The target is signal peptidase I from Segatella.

Target sequence: MNTSDSKYKAIAVLEQFIREGRPVKFPVKGTSMLPFIVGDRDCVEFYPVEGELKVGDIVMARVEEGYPVVHRIIGIEPVAEAASPASFSADDCRIVLTGDGNLGFKEHCLRKDVIAKAHAVICPDGSRKSLISQKALRNWHRWQRLRPVRRVLLKIIKLYIRLSYKN

Starting minibinder sequence: GARELERRLELFLDVLHDAMDMLAHMQRVARAKIRRFTGAGNTRRAEEWRAFLRIAQAAYRGLGRMARATARELRATRRRLN

Modelled complex:
């Protein structure tokens, strides 16, 4: 739903900057990308999507009407209903997304619904952590393999963050 | 095969150690918070962080047991390969 709400206006400004080829530092919310992005604390550097998206990229995308999500690509597929190769558009590739802090929930969008690619987290102290380095990708793969421990770790991390934001 | 199992065990051990490092960091922060709030007379906040510290310590110990078991399995797997 398009509204005059200030959060939708902020997203529209981000999209304009991205269309102009300009990177944008943008505050993120929520816990869906824990432990790699701490919402309500971190900002994320978003860049125009240049070239092909790949599995492991973190993107801002509209998976349904309304405010976009910031989630990780875990799959990229041709649209199954393409009648012929000539009718297939790269903008119609099906993108499968999940939040790193979500336990198995998957979302879908089209390539054209991807707004921007996340390159780095900017912490409150000004430090920058890459989201696209080989170390970042290795840490993501390790996180995926810790599924049973991941549930307990996420509970501990959420409590830690909650206590850290209290006075 | 055994060679692939070795690789998977090595990776899993690395991830367990990384998770333990995260918990160790959170424990250090918790201890600092307990000191700060105790010194400020804020008993409620100090006790909240003490409760958190106990949880983080228990998780750290559990991951440690898992890492030692994984290391034992890795050593056994390596013996079979040689």
């Amino acid at each position: 739903m398009n509204t005059s709400d200030s959060k939708y206006k902020a997203i529209a400004v981000l999209e304009q900057f991205i269309r102009e080829g300009r990177p944008v530092k943008f505050p993120v919310k929520g816990t869906s990308m824990l432990p790699f992005i701490v919402g309500d604390r971190d900002c994320v550097e978003f860049y125009p999507v240049e070239g092909e998206l790949k599995v492991g990229d973190i993107v801002m995308a509209r998976v349904e009407e309304g405010y976009p999500v910031v989630h990780r690509i875990i799959g990229i597929e041709p649209v199954a209903e393409a009648a012929s190769p000539a009718s297939f558009s790269a903008d119609d590739c099906r993108i499968v997304l999940t939040g790193d802090g979500n336990l198995g929930f998957k979302e879908h969008c089209l390539r054209k619904d991807v707004i921007a690619k996340a390159h780095a987290v900017i912490c409150p102290d000004g430090s920058r952590k890459s989201l696209i380095s080989q170390k970042a990708l290795r840490n993501w793969h390790r996180w995926q393999r810790l599924r049973p421990v991941r549930r307990v770790l996420l509970k501990i991390i959420k409590l830690y963050i909650r206590l850290s934001y209290k006075n | 095969g055994a060679r692939e199992l070795e690789r998977r065990l090595e990776l899993f051990l690395d991830v367990l150690h990384d998770a333990m490092d995260m918990l160790a960091h959170m424990q250090r922060v918790a201890r600092a918070k307990i000191r700060r709030f105790t010194g400020a007379g804020n008993t409620r906040r100090a006790e909240e962080w003490r409760a958190f510290l106990r949880i983080a310590q228990a998780a750290y110990r559990g991951l440690g047991r898992m890492a030692r078991a994984t290391a034992r399995e890795l050593r056994a797997t390596r013996r079979r390969l040689n």

All structures and binding outcomes here are computed predictions, with no experimental measurement behind them.

Round 1 applies p.Trp49Ser to the starting design, which serves as the current lead. Trp49, on the binder's second helix, rests against the target's Tyr160, Leu163 and Ser164. The binder is now predicted to bind far less readily. The variant has no reliable placement on the target, probably because serine offers little to replace the broad indole ring.

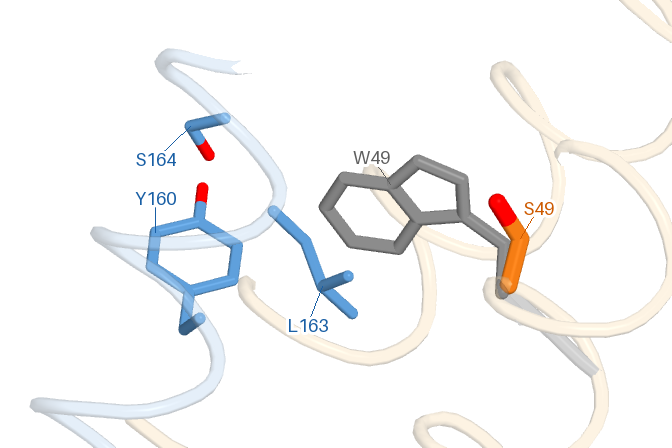
The p.Trp49Ser variant is laid onto the earlier design's pose, with the old side chain gray, the new one orange, and target Tyr160, Leu163 and Ser164 blue. In every panel, a dashed line is a polar contact in that particular model; the text counts only contacts that most of the models share.

Round 2 makes p.Phe52Ile, one turn along the same helix, where Phe52 sits among the target's Ile156, Leu159, Tyr160 and Leu163. The edit likely makes a much looser binder than the current lead. No dependable bound arrangement emerges, which suggests that hydrophobicity alone is insufficient without the ring's reach and flat shape.

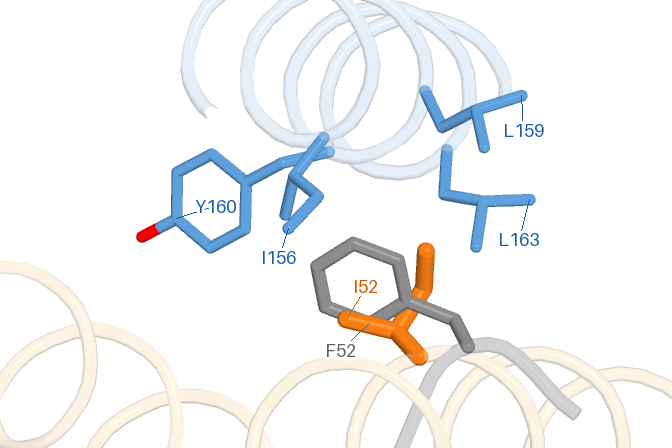
The p.Phe52Ile edit is shown with target Ile156, Leu159, Tyr160 and Leu163.

Round 3, p.Phe52His, swaps the phenyl ring facing target Ile156, Leu159, Tyr160 and Leu163 for an imidazole. Checked in silico, it looks like a large downgrade. The binder's position becomes uncertain. Histidine is flat, but presumably too small and polar for such an oily patch.

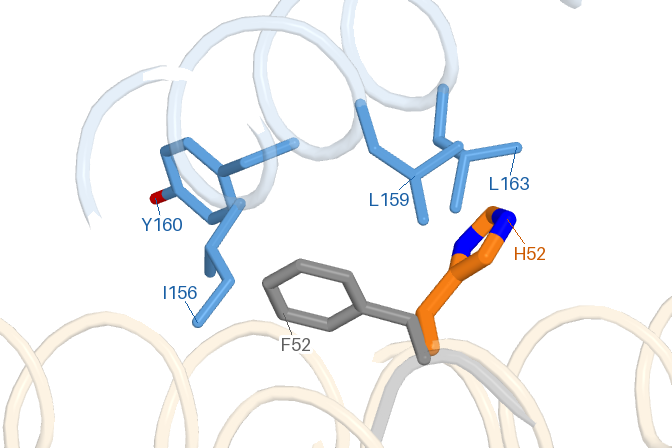
The p.Phe52His variant is laid onto the earlier pose beside target Ile156, Leu159, Tyr160 and Leu163.

Round 4 brings p.Trp49Ile, removing the indole that covers target Tyr160, Leu163 and Ser164. Against the target, this variant is predicted to perform far worse than the current lead. It cannot be placed with confidence, and a compact, branched side chain may be a poor match for the surface the ring spans.

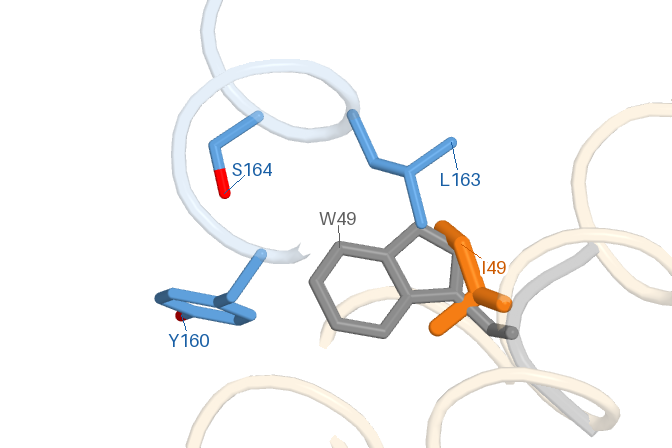
The p.Trp49Ile edit appears with target Tyr160, Leu163 and Ser164.

Round 5 tries p.Trp49Leu at the same contact with target Tyr160, Leu163 and Ser164. Predicted affinity goes down sharply, and no trustworthy complex forms. Leucine is both hydrophobic and comfortable in helices, so the loss more plausibly reflects side-chain shape than helix stability.

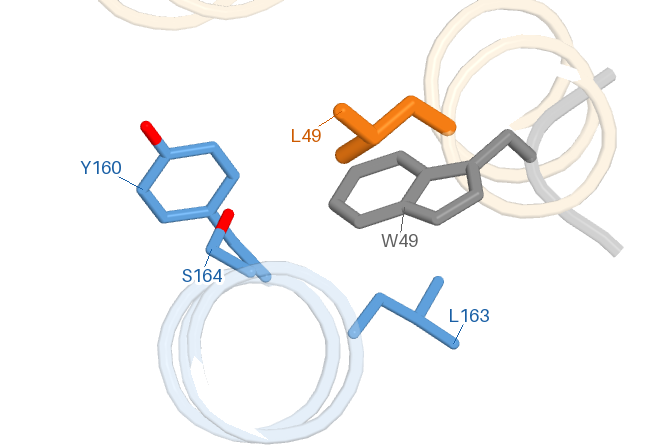
The p.Trp49Leu edit is drawn beside target Tyr160, Leu163 and Ser164.

Round 6, p.Phe52Glu, puts an acid in place of the ring that meets target Ile156, Leu159, Tyr160 and Leu163. Once it is introduced, the modelled interaction weakens greatly. The variant finds no convincing binding position, consistent with the cost of burying a charge among nonpolar side chains.

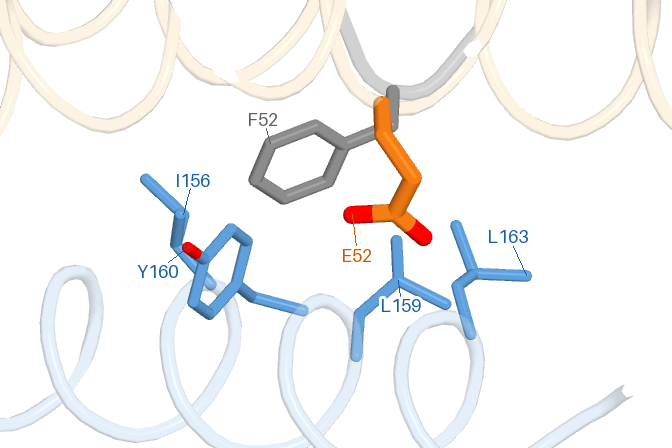
The p.Phe52Glu variant is laid onto the earlier pose with target Ile156, Leu159, Tyr160 and Leu163.

Round 7 makes p.Trp49Phe, changing the ring that lies on target Tyr160, Leu163 and Ser164. The binder is expected to bind about as before, so the current lead stays. Phe49 keeps Tyr160 and Leu163 but gives up Ser164. Elsewhere, binder Met22 gains target Leu153, while binder Met26, Arg45 and Ile55 lose their respective contacts with target Tyr160, the Asn167 backbone and Ile156. An aromatic face seems to preserve most of what tryptophan supplies.

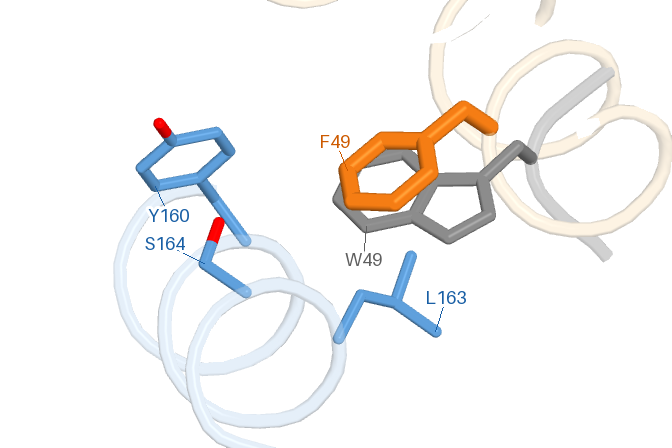
The p.Trp49Phe edit is shown against target Tyr160, Leu163 and Ser164.

Round 8, p.Trp49Asn, sets a small amide where the indole meets target Tyr160, Leu163 and Ser164. The prediction is a looser binder than the current lead. Asn49 only grazes Leu163, and binder Ile55 leaves target Ile156. Binder Asp14 gains a salt bridge to target Arg145, and binder Lys33 a hydrogen bond to target Ser164. These may soften the loss of the ring, though it is unclear why asparagine fares better than serine, isoleucine or leucine.

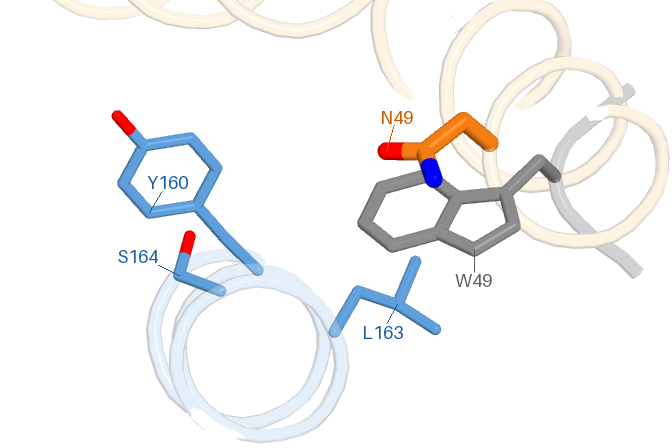
The p.Trp49Asn edit appears beside target Tyr160, Leu163 and Ser164.

Round 9 moves to the binder's first helix with p.Met26Glu, where Met26 leans on target Ile156 and Tyr160. In the prediction, the variant performs far worse than the current lead. No credible bound position remains. The likely cause is a carboxylate pressed against the same hydrophobic surface that binder Phe52 uses.

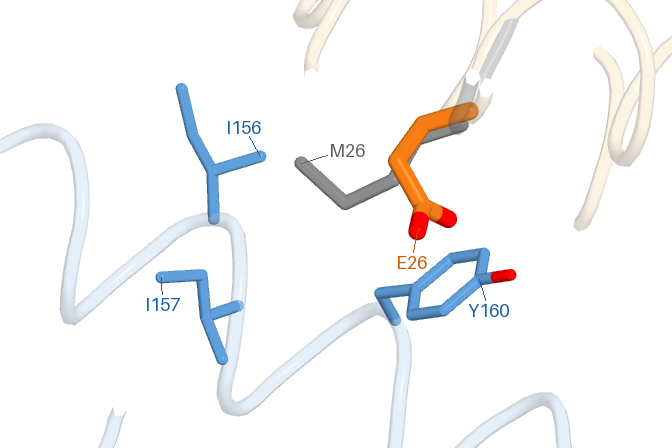
The p.Met26Glu variant is laid onto the earlier pose near target Ile156, Ile157 and Tyr160.

Round 10 makes p.Phe12Asp, earlier in the first helix, where Phe12 contacts target Leu146. Predicted affinity stays about the same, and the edit is not kept. Asp12 forms a salt bridge with target Arg145, which may compensate for the lost nonpolar contact.

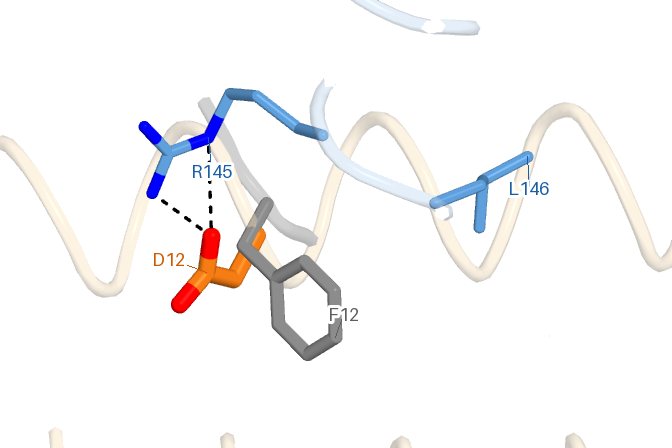
The p.Phe12Asp edit is shown with target Arg145 and Leu146.

Round 11 tries p.Asp18Gln on the first helix, where Asp18 only brushes target Asn139 and Arg142. With the edit in place, the computed interaction persists essentially unaltered, and the starting design remains the current lead. Gln18 makes glancing contact with target Arg142 and Leu146, so neither polar side chain appears to contribute much.

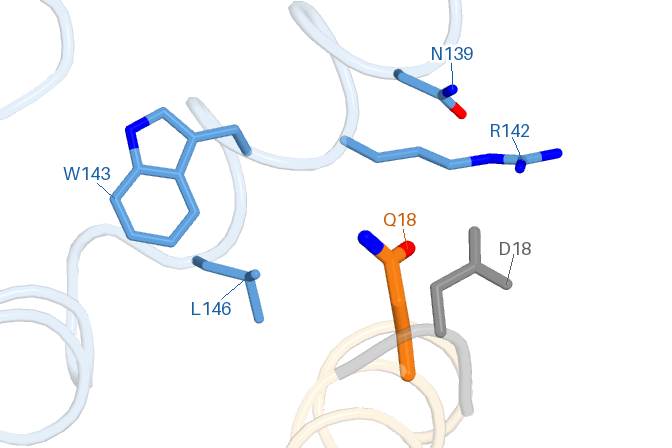
The p.Asp18Gln edit is drawn with target Asn139, Arg142, Trp143 and Leu146.

Round 12, p.Asp18Trp, replaces the same aspartate at the fringe of target Asn139 and Arg142. The binder is now predicted to bind far more readily, and this variant becomes the current lead. Trp18 nestles against target Phe36, Asn139, Arg142, Trp143 and Leu146 and forms a hydrogen bond to Asn139. Binder Ala19 also comes to rest on Leu146. The indole probably fills a space between the target's helix and its Phe36 loop that aspartate and glutamine leave largely empty.

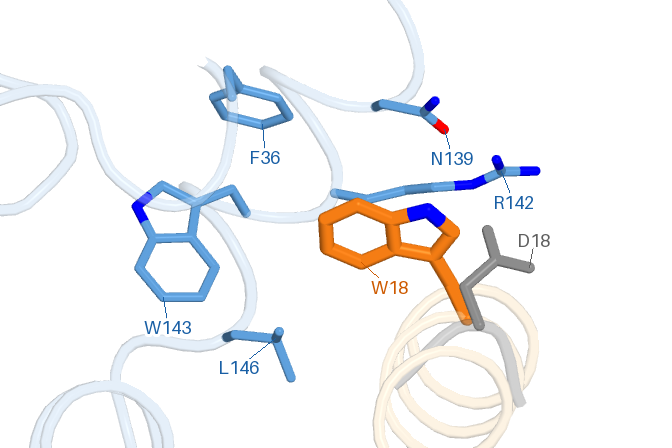
The p.Asp18Trp edit is shown with target Phe36, Asn139, Arg142, Trp143 and Leu146.

Round 13 adds p.Val15Ala, one turn from binder Trp18. In the current lead, Val15 touches target Arg142, Arg145 and Leu146. The edit is predicted to make a much tighter binder, and it joins p.Asp18Trp in the current lead. Ala15 retains Arg142 and Leu146, while binder Leu11 takes up Arg145. Binder Met22 gains target Ile157, and binder Leu23 loses target Leu153. A smaller side chain may let the helix settle more snugly, and alanine also favors helical structure more than valine does.

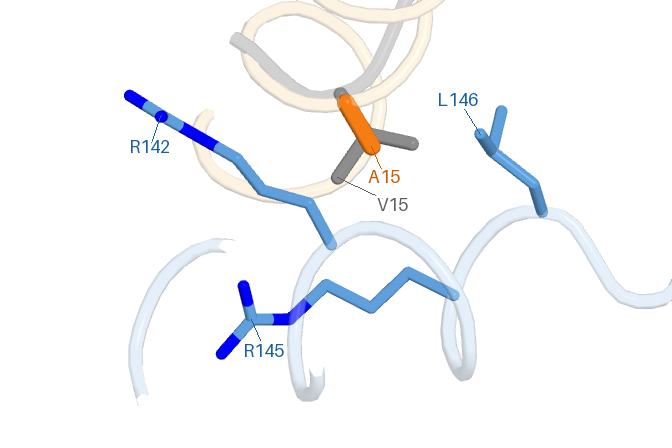
The p.Val15Ala edit appears with target Arg142, Arg145 and Leu146.

Round 14 makes p.Leu16Ile at the adjacent binder position, where Leu16 just reaches target Leu146. By computation it looks like a wash, and it is not carried forward. Ile16 has the same marginal contact, so the change in branching probably matters little to the target.

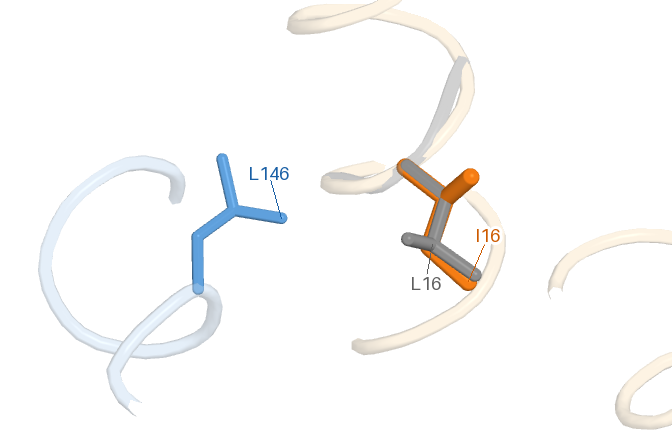
The p.Leu16Ile edit is drawn beside target Leu146.

Round 15 tries p.His25Lys on the first helix, where His25 skims target Tyr160. The modelled variant performs on par with the current lead, which is retained. Lys25 makes no consistent contact with the target, suggesting that this position lies at the edge of the interface.

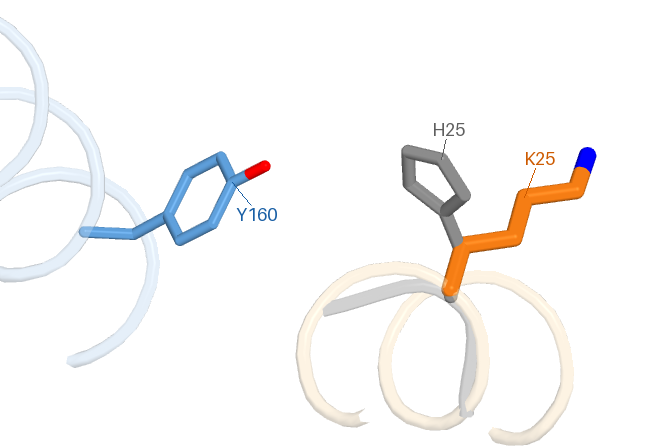
The p.His25Lys edit is shown near target Tyr160.

Round 16, p.Met26Phe, replaces a methionine that lies against target Ile157 and Tyr160 in the current lead. Predicted affinity stays level, and Met26 is kept. Phe26 holds those contacts and also reaches target Ile156. Taken with the glutamate result, this suggests that nonpolar character matters more here than exact shape.

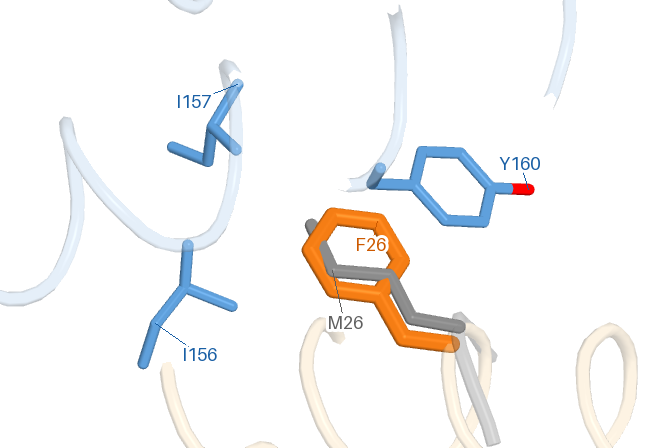
The p.Met26Phe edit appears with target Ile156, Ile157 and Tyr160.

Round 17 makes p.Arg45Ile on the second helix. Arg45 hydrogen-bonds to the backbone of target Leu163, Lys166 and Asn167, and lies against Lys166, close to its positive charge. Once the edit is introduced, the predicted interaction holds much as it is, and the current lead stands. Ile45 has no lasting contact with the target. Relief of charge repulsion may offset the lost hydrogen bonds, or bonds to this terminal stretch may simply be worth little.

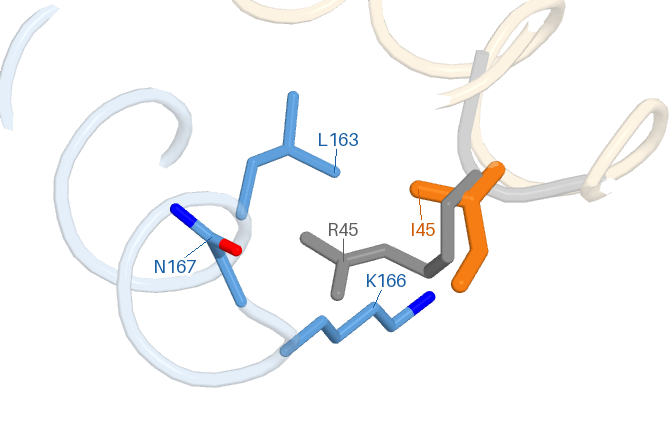
The p.Arg45Ile edit is drawn with target Leu163, Lys166 and Asn167.

Round 18 applies p.Trp49Gln, with Trp49 still resting on target Tyr160, Leu163 and Ser164. The binder is expected to bind about as before, and the edit is not adopted. Gln49 scarcely reaches Leu163, and binder Arg45 loses its hydrogen bonds to the backbone of target Leu163 and Lys166. These contacts do not explain the tolerance. Possibly Trp18 and Ala15 secure the binder well enough to make the ring dispensable, but glutamine is untested in the starting design, so residue and background cannot be separated.

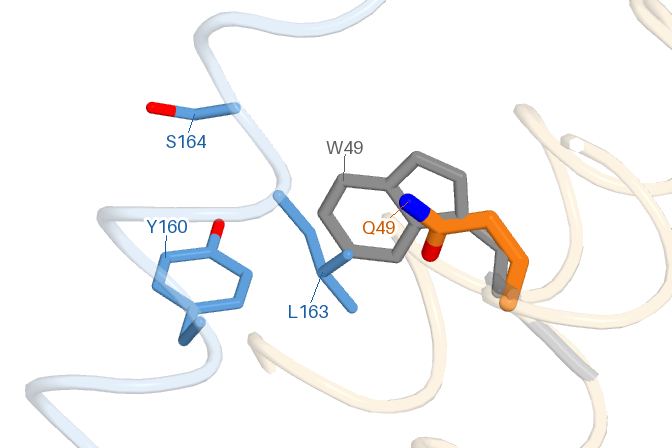
The p.Trp49Gln edit is shown beside target Tyr160, Leu163 and Ser164.

The best design overall is p.Val15Ala/p.Asp18Trp, which ranks far above the start and has a confidently predicted interface.

Final sequence: GARELERRLELFLDALHWAMDMLAHMQRVARAKIRRFTGAGNTRRAEEWRAFLRIAQAAYRGLGRMARATARELRATRRRLN

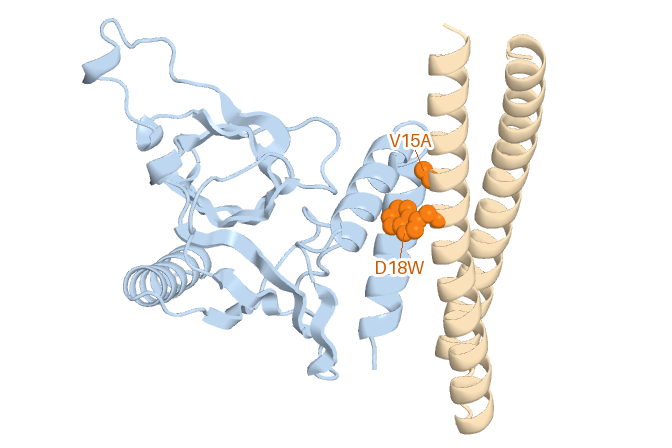
The whole final complex shows the target in pale blue and the binder in pale orange, with the side chains of p.Val15Ala/p.Asp18Trp as orange spheres.

The predictions favor a binder that covers two largely hydrophobic areas of this target. At the area formed by target Phe36, Asn139, Arg142, Trp143 and Leu146, they favor tryptophan at binder position 18, offering a broad ring and a hydrogen bond. With that tryptophan present, the small alanine at position 15 is much preferred to valine.

At the area around target Ile156, Leu159, Tyr160 and Leu163, they favor phenylalanine at binder position 52 and a nonpolar residue, methionine or phenylalanine, at 26. Glutamate at either position is best avoided, as are isoleucine and histidine at 52, although these results all come from the starting design. An aromatic ring is the safest choice at binder position 49: serine, isoleucine, leucine and asparagine all lower predicted binding in the starting design, while glutamine is tolerated alongside Trp18 and Ala15.

Binder positions 12, 16, 25 and 45 each accept the one replacement tried, with no clear predicted gain. Exchanging contacts there appears to matter much less than seating aromatic side chains in both areas and keeping position 15 small.